# Fitting a nanobody to a patch that is greasy, polar and acidic at once

Some binding sites ask for one kind of chemistry. This one asks for several within a small area. Greasy side chains and aromatic rings lie along strands, the backbone offers hydrogen-bonding groups, and acidic residues sit in the neighbouring loops. A binder has to bury oily surface without leaving polar groups unsatisfied, and it has to mind where it places charge.

The target is a sporulation protein from Lachnotalea sp. AF33-28, possibly just one domain of it. The binder is a nanobody, a single antibody domain that makes contact mostly through three loops, CDR1 to CDR3. Every structure and every ranking here comes from computation, not from an experiment. Numbering simply counts along each chain.

Target sequence: MIKGGAALFDAVQIYMNGNQSLYIENYKGLIHYTDQLIRIQAKKYKISVVGQELNIAAYTNEEMQITGFITDIRFEY

Starting nanobody: QVQLVESGGGLVQAGGSLRLSCAASGSIPSDYSIGWYRQAPGKQRELVAAINSRGNAIYADSVKGRFTLSRDNAKNTVYLQMNSLKPEDTAVYYCNVLEQPDYWGQGTQVTVSS

Backbone model:
């Protein structure tokens, strides 16, 4: 079984486990990495994860895990 | 704007080690992070490793377990320790501020012979 269709290959997938753990798949790059802001490049927009004590706990070619106290997730076109 | 100068590149045999230095011309703001990037001929520049102001580092899968990034805030310097080097690591290596990399230095060439 193939993972997703052609449209899903272009889309970022975001999964949250409460407000303290967030997983991002299919991202293009990392733009900001601070305690209060982690910003990720997607194909056509940027994703800003805002909070406190933010950290990237896992970082692979396929996914990123952000931990901390997350207050906002913004999509910036 | 923080100015960053790369150094420490060279020619090394596969399996060898190099330590790159990224020296800042002034204080790096405490809410900034530093990344090492590399660019091989004909390829796009890619992020190899990044370290935040608290010393937490991330690594690209291709270098995990072989490269170690560390930060000396008193000296405004970030070090990239590269172990178990492979010919595929051959590239010009650049350091920059992740948050707004408006300027790139000349980089430092790393060449790994087989």
């Amino acid at each position: 079984m193939i993972k997703g269709g052609a449209a899903l290959f272009d889309a970022v997938q975001i999964y949250m486990n409460g407000n303290q753990s967030l997983y991002i798949e299919n991202y293009k790059g990392l733009i900001h990495y601070t305690d209060q802001l982690i910003r990720i490049q997607a194909k056509k927009y940027k994703i800003s994860v805002v909070g406190q004590e933010l950290n990237i706990a896992a970082y692979t070619n396929e996914e990123m895990q952000i931990t901390g106290f997350i207050t906002d997730i913004r999509f910036e076109y | 704007q923080v100015q960053l100068v790369e150094s420490g590149g060279g020619l090394v045999q596969a399996g060898g080690s190099l330590r790159l230095s990224c020296a800042a011309s002034g204080s790096i703001p405490s809410d900034y992070s530093i990344g090492w990037y590399r660019q091989a001929p004909g390829k796009q520049r890619e992020l190899v490793a990044a370290i935040n102001s608290r010393g937490n580092a991330i690594y690209a899968d291709s270098v995990k377990g072989r490269f170690t990034l560390s930060r000396d805030n008193a000296k405004n310097t970030v070090y990239l320790q590269m172990n178990s080097l492979k010919p595929e690591d051959t590239a010009v290596y650049y350091c920059n501020v992740l948050e707004q990399p408006d300027y790139w230095g000349q980089g430092t060439q790393v060449t790994v012979s087989s």

In the starting model, CDR1 contributes S33, which hydrogen-bonds to the backbone of target Y33. CDR2 does much of the work: N52 packs against Y33, R54 forms a salt bridge with D35, N56 pairs with N55, and I58 nestles among L30, I56 and Y59. In CDR3, L98 rests on L30 and E99 on H32. The framework residues D61 and K64 reach the far end of the site, around Y59, T60 and N61.

## S33→E

Can the small serine in CDR1 give way to a longer, negatively charged side chain? S33 uses its hydroxyl to hydrogen-bond to the backbone of target Y33.

The modelled interface deteriorates sharply, and the starting design remains the current lead. With E33 the model finds no placement it can trust, so there are no new contacts to read. A plausible reason is that glutamate brings both bulk and negative charge to a spot that held a small, neutral group, with the acidic D35 in the same region.

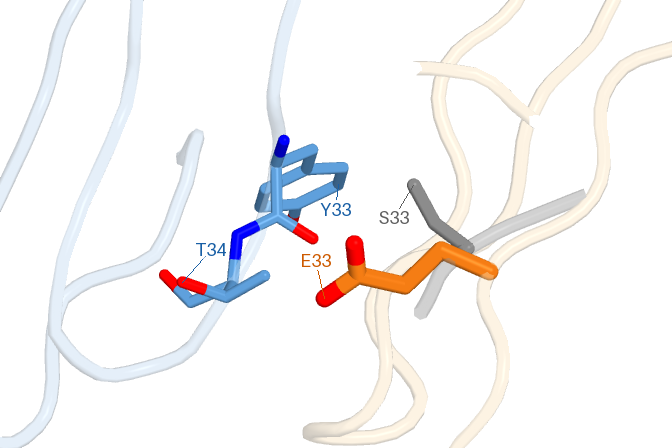
The S33→E mutation laid onto the earlier design's pose, with the old side chain in gray, the new one in orange and target residues Y33 and T34 in blue. These views use one predicted model apiece and draw its polar contacts as dashes; the text goes by what most predictions agree on, which may be fewer bonds.

## Y59→R/L98→D

What happens when two positions become charged together? The binder's own Y59, at the end of CDR2, has only marginal contact with the target's Y59. L98, in CDR3, packs on target L30.

This candidate ranks worse, and the lead stays put. R59 is as marginal as the tyrosine was. D98 does find polar partners: its backbone hydrogen-bonds to H32 and its side chain to the backbone of Y33. But the packing on L30 is gone, as are E99's contact with H32 and K64's hydrogen bond to the backbone of Y59. Trading a greasy side chain for a charged one beside a leucine probably costs something, though the pair was tested together and neither mutation can be blamed alone.

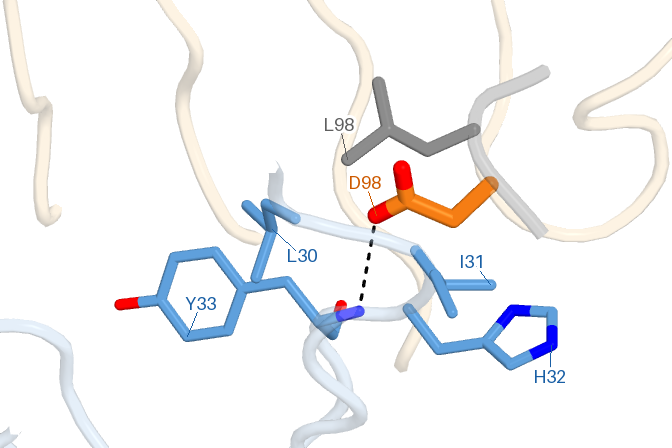
The L98→D mutation beside target residues L30, I31, H32 and Y33.

## D31→G/L98→G

Could less side chain be more? Here two positions shrink to glycine: D31 in CDR1, which only grazes target T34, and L98, which packs on L30.

This candidate ranks better and becomes the current lead. G31 now forms a backbone-to-backbone hydrogen bond with D35, S33 gains one with Y33, and Y32 packs on T34. G98, by contrast, hardly meets the target. Removing a negative charge near D35 is a likely benefit, but this result cannot say how the two glycines share the credit.

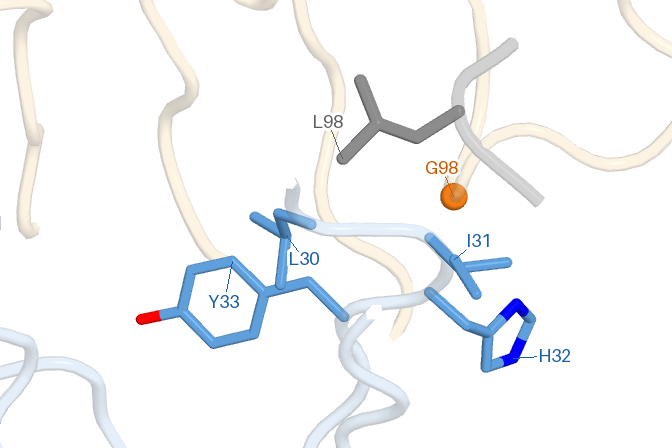
The L98→G mutation beside target residues L30, I31, H32 and Y33.

## N52→K

With an acidic residue nearby, would a positive charge at position 52 help? In the current lead, N52 in CDR2 hydrogen-bonds to the side chains of Y33 and N55 and packs on Y33.

The modelled interaction becomes far weaker, so N52 is kept. K52 does form a salt bridge with D35 and still packs on Y33. However, R54 loses its own salt bridge with D35, and the hydrogen bonds to Y33 and N55 disappear. The lysine seems to duplicate a charge pairing the binder already had, at the expense of asparagine's polar contacts.

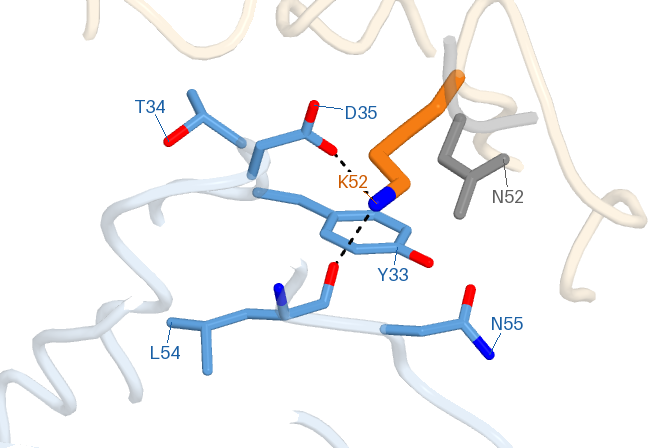
The N52→K mutation beside target residues Y33, T34, D35, L54 and N55.

## S33→F

If charge is one way to change position 33, what about a large aromatic ring? S33 now hydrogen-bonds to Y33 through both its backbone and its side chain, and packs against it.

The candidate ranks far worse, and serine stays. As with glutamate, the model offers no dependable pose. Phenylalanine is much larger than serine and has no hydroxyl, so it probably cannot fill the same small, polar role.

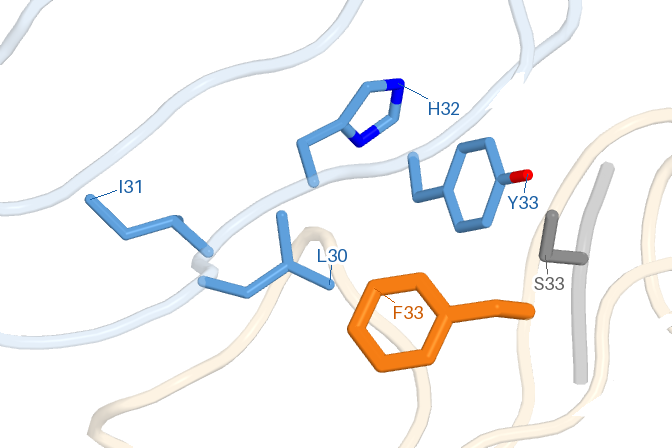
The S33→F mutation beside target residues L30, I31, H32 and Y33.

## S53→E

Can a longer acid at the tip of CDR2 improve on a short hydroxyl? S53 hydrogen-bonds to the side chain of D35.

The modelled interface deteriorates, and the lead is unchanged. E53 packs on T34 and D35 and hydrogen-bonds to the backbone of D35, yet it also puts one negative charge close to another. Meanwhile CDR1 loses the backbone hydrogen bonds from G31 and S33, along with Y32's packing on T34. Repulsion between the binder's E53 and the target's D35 is the likeliest cause.

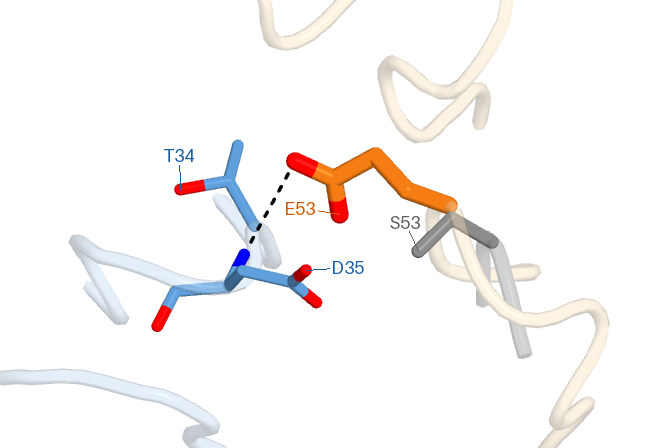
The S53→E mutation beside target residues T34 and D35.

## N52→T

Does position 52 need asparagine in particular, or will another small polar residue do? N52 still bonds to Y33 and N55 while packing on Y33.

Threonine makes the candidate rank far worse, and N52 remains. T52 keeps the packing on Y33 but neither hydrogen bond, and nearby S53 and R54 each lose one of theirs. Threonine is polar but lacks asparagine's amide group, which appears to be what this spot uses.

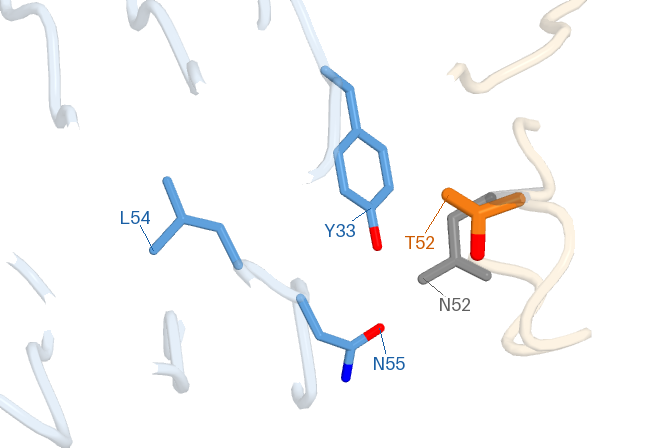
The N52→T mutation beside target residues Y33, L54 and N55.

## I58→Q

Would a polar side chain of similar length work at the greasy end of CDR2? I58 packs on target I56 and Y59.

It ranks worse, so isoleucine is retained. Locally, Q58 looks busy: it touches Y33, I56 and Y59 and hydrogen-bonds to the backbone of I56. But the whole pose shifts, and the CDR1 contacts with T34 and D35 are rearranged, with both backbone hydrogen bonds lost. A polar amide is probably a poor substitute for an oily side chain between I56 and Y59.

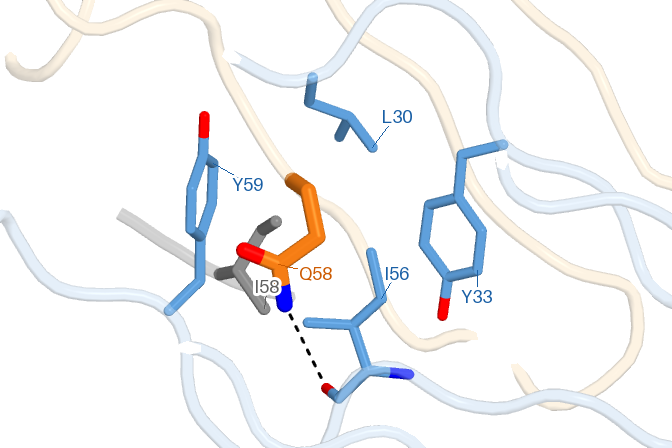
The I58→Q mutation beside target residues L30, Y33, I56 and Y59.

## G31→L

Can position 31 do more with a side chain than without one? G31 contributes only its backbone, hydrogen-bonded to that of D35.

The modelled interaction gets weaker, and the glycine stays. L31 packs on D35 but gives up the backbone hydrogen bond; R54 picks up a new one to N55. An oily side chain against a charged aspartate is a weak match, which may be why the extra packing does not pay.

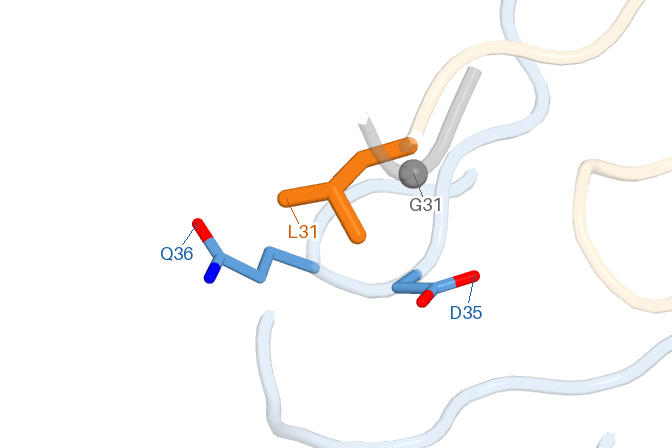
The G31→L mutation beside target residues D35 and Q36.

## N52→V

What if position 52 gives up polarity altogether? Valine is compact and greasy, whereas N52 hydrogen-bonds to Y33 and N55.

This candidate falls far behind the current lead, which stands. V52 only skims Y33, N55 and I56, the pose shifts, and CDR1 loses its backbone hydrogen bonds. Valine cannot hydrogen-bond through its side chain, so the polar partners of N52 are probably left unsatisfied.

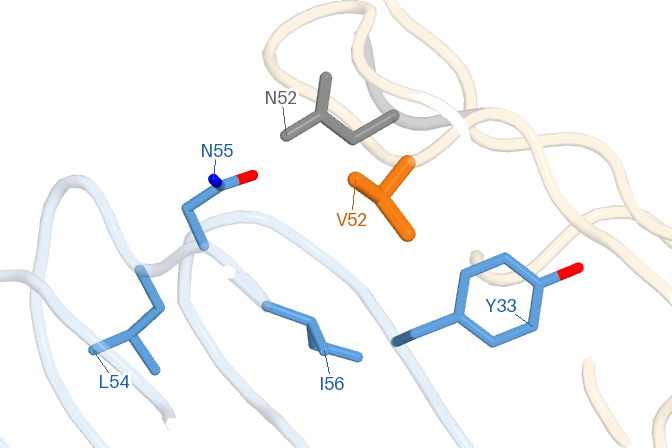
The N52→V mutation beside target residues Y33, L54, N55 and I56.

## Y32→F

Does the hydroxyl of Y32 matter? This CDR1 tyrosine packs on target T34, and phenylalanine is the same ring without the hydroxyl.

The two rank about level, so the lead is not replaced. F32 packs on T34 just as the tyrosine did. The ring seems to be the useful part, with the hydroxyl adding little that the model can detect.

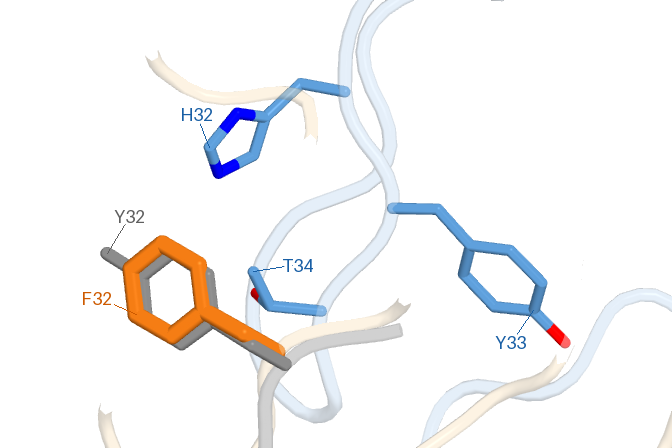
The Y32→F mutation beside target residues H32, Y33 and T34.

## I58→L

How much does the shape of a greasy side chain matter? Leucine has the same atoms as isoleucine but branches one carbon further out. I58 packs on I56 and Y59.

The modelled interface becomes much worse, and I58 is kept. Oddly, L58 still touches I56 and Y59 and adds Y33, while N56 loses its hydrogen bond to N55. These contacts do not account for so large a drop; a difference in side-chain shape is a possible cause.

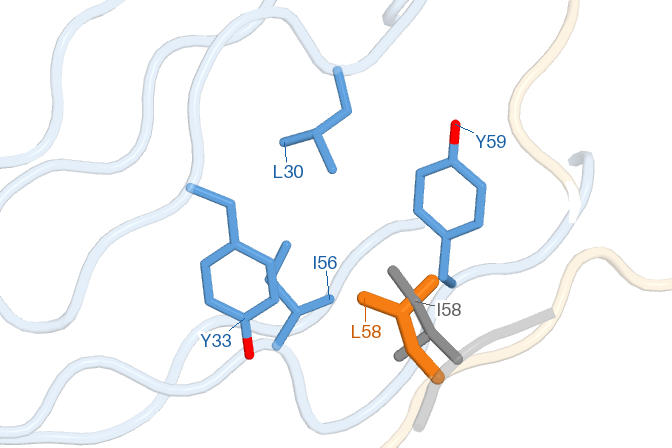
The I58→L mutation beside target residues L30, Y33, I56 and Y59.

## G31→D/S33→D

What do two aspartates do in CDR1? G31 holds the backbone of D35, and S33 hydrogen-bonds to Y33 and packs on it.

The candidate ranks far worse, and neither mutation is carried forward. D31 has no lasting contact. D33 packs on T34 and hydrogen-bonds to the backbone of D35, but its charge lies close to that residue's own. Repulsion is a reasonable explanation, although the test does not separate the two aspartates.

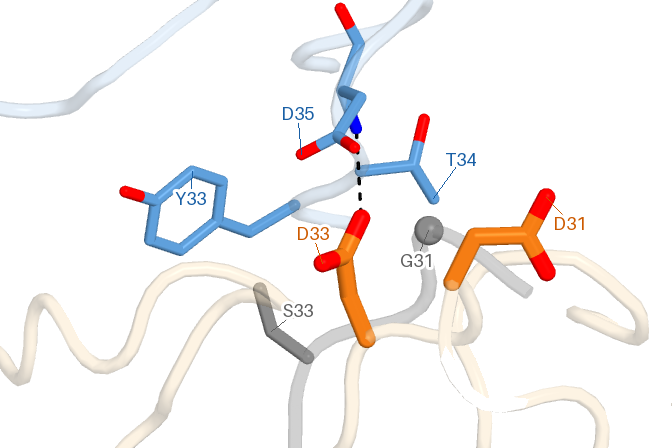
The G31→D and S33→D mutations beside target residues Y33, T34 and D35.

## G98→L

Does CDR3 want its leucine back? G98 barely meets I31, H32 and Y33. This mutation restores the starting residue while keeping G31.

The candidate ranks better and becomes the current lead. L98 packs on L30 again, though framework L47 loses its contact with Y59. Greasy against greasy is the simple reading. The result also clarifies the earlier double mutation: this lead differs from the starting design only by D31→G, so that change is predicted to help by itself.

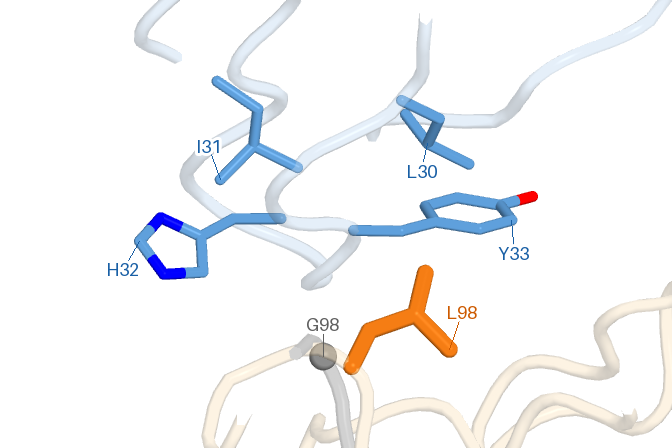
The G98→L mutation beside target residues L30, I31, H32 and Y33.

## S33→V

Is it serine's size or its polarity that counts? Valine is only a little larger, but it has no hydroxyl to replace the one S33 directs at the backbone of Y33.

The modelled interaction weakens greatly, and serine stays. V33 still packs on Y33, but its hydrogen bonds there vanish, and N52, R54 and N56 each lose some packing. The loss of polarity is the likely problem.

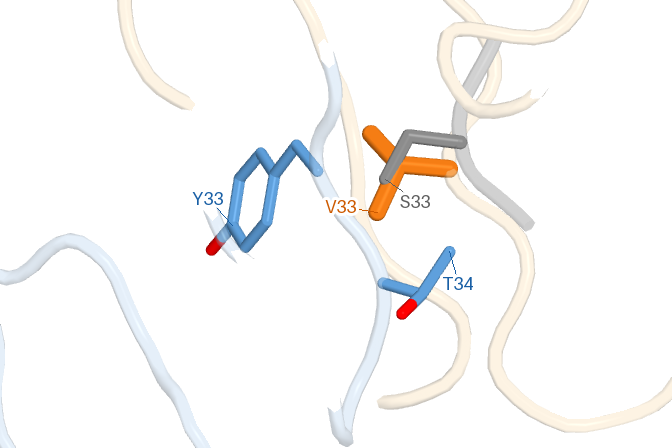
The S33→V mutation beside target residues Y33 and T34.

## I34→M

Can a residue that does not touch the target still matter? I34 sits in CDR1 with no steady contact, and methionine is a longer, more flexible greasy residue.

The candidate ranks better and takes over as the current lead. M34 does not touch the target either. Elsewhere, R54 now packs on D35 and L98 on I31. An indirect effect through neighbouring loops is possible, but the contacts do not establish it.

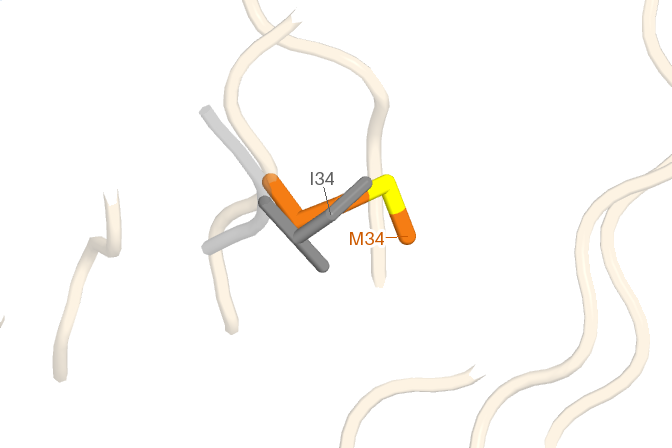
The I34→M mutation, with no target residue close enough to be drawn.

## I58→T

Would a smaller branched side chain suit position 58? Threonine branches at the same carbon as isoleucine, which packs on I56 and Y59, but it is shorter and carries a hydroxyl.

It ranks far worse, leaving the lead in place. The model gives no reliable pose for T58. Less greasy surface to bury is the probable cost.

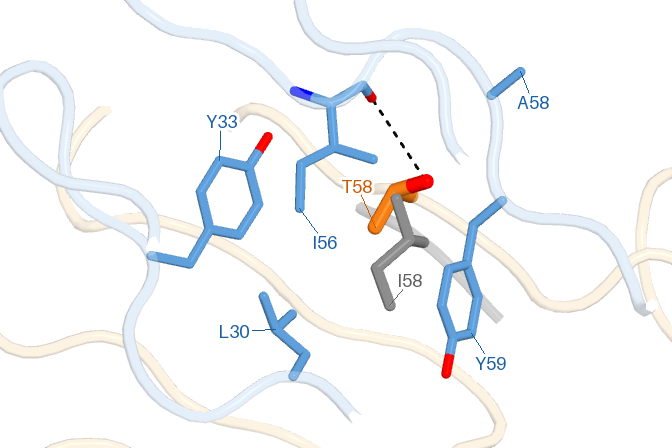
The I58→T mutation beside target residues L30, Y33, I56, A58 and Y59.

## The best design, and what this target wants

The best candidate overall is the one carrying D31→G and I34→M, with leucine at position 98 as in the starting design. It ranks far better than the start, and its modelled interface is a confident one.

Final nanobody: QVQLVESGGGLVQAGGSLRLSCAASGSIPSGYSMGWYRQAPGKQRELVAAINSRGNAIYADSVKGRFTLSRDNAKNTVYLQMNSLKPEDTAVYYCNVLEQPDYWGQGTQVTVSS

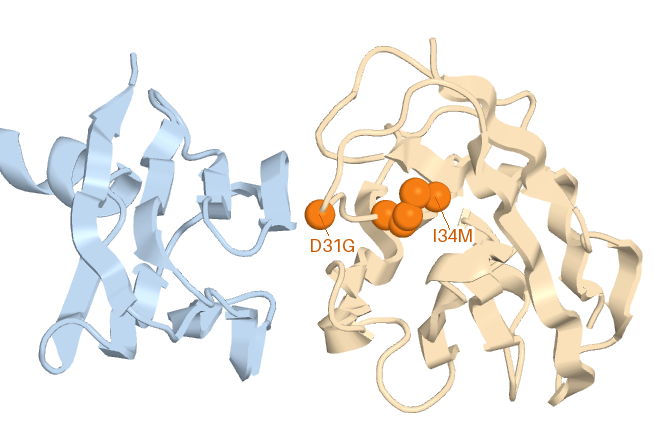
The whole final complex, with the target in pale blue, the binder in pale orange and the side chains that differ from the start as orange spheres.

The predictions favor a small, polar residue at position 33. Serine bonds to the backbone of Y33, and glutamate, phenylalanine and valine all rank far worse, as does aspartate when paired with a second one. Position 52 favors asparagine, which reaches both Y33 and N55; lysine, threonine and valine each lose those bonds. Position 58 favors isoleucine against I56 and Y59, and even leucine is a poor stand-in.

Position 98 favors a greasy leucine over L30. Glycine there is weaker, and aspartate ranked worse in a pair. Position 31 favors glycine, which leaves its backbone free to meet D35. Position 32 appears to need an aromatic ring but not its hydroxyl.

Charge calls for care. R54 already answers D35, so a second positive charge at position 52 does not help, and added acids near D35 are best avoided. The gain from M34 is a reminder that residues away from the interface can matter, even when the contacts do not show why. D61, K64 and E99 also hold the final modelled interface together, but no mutation tested them, so their importance remains an open question.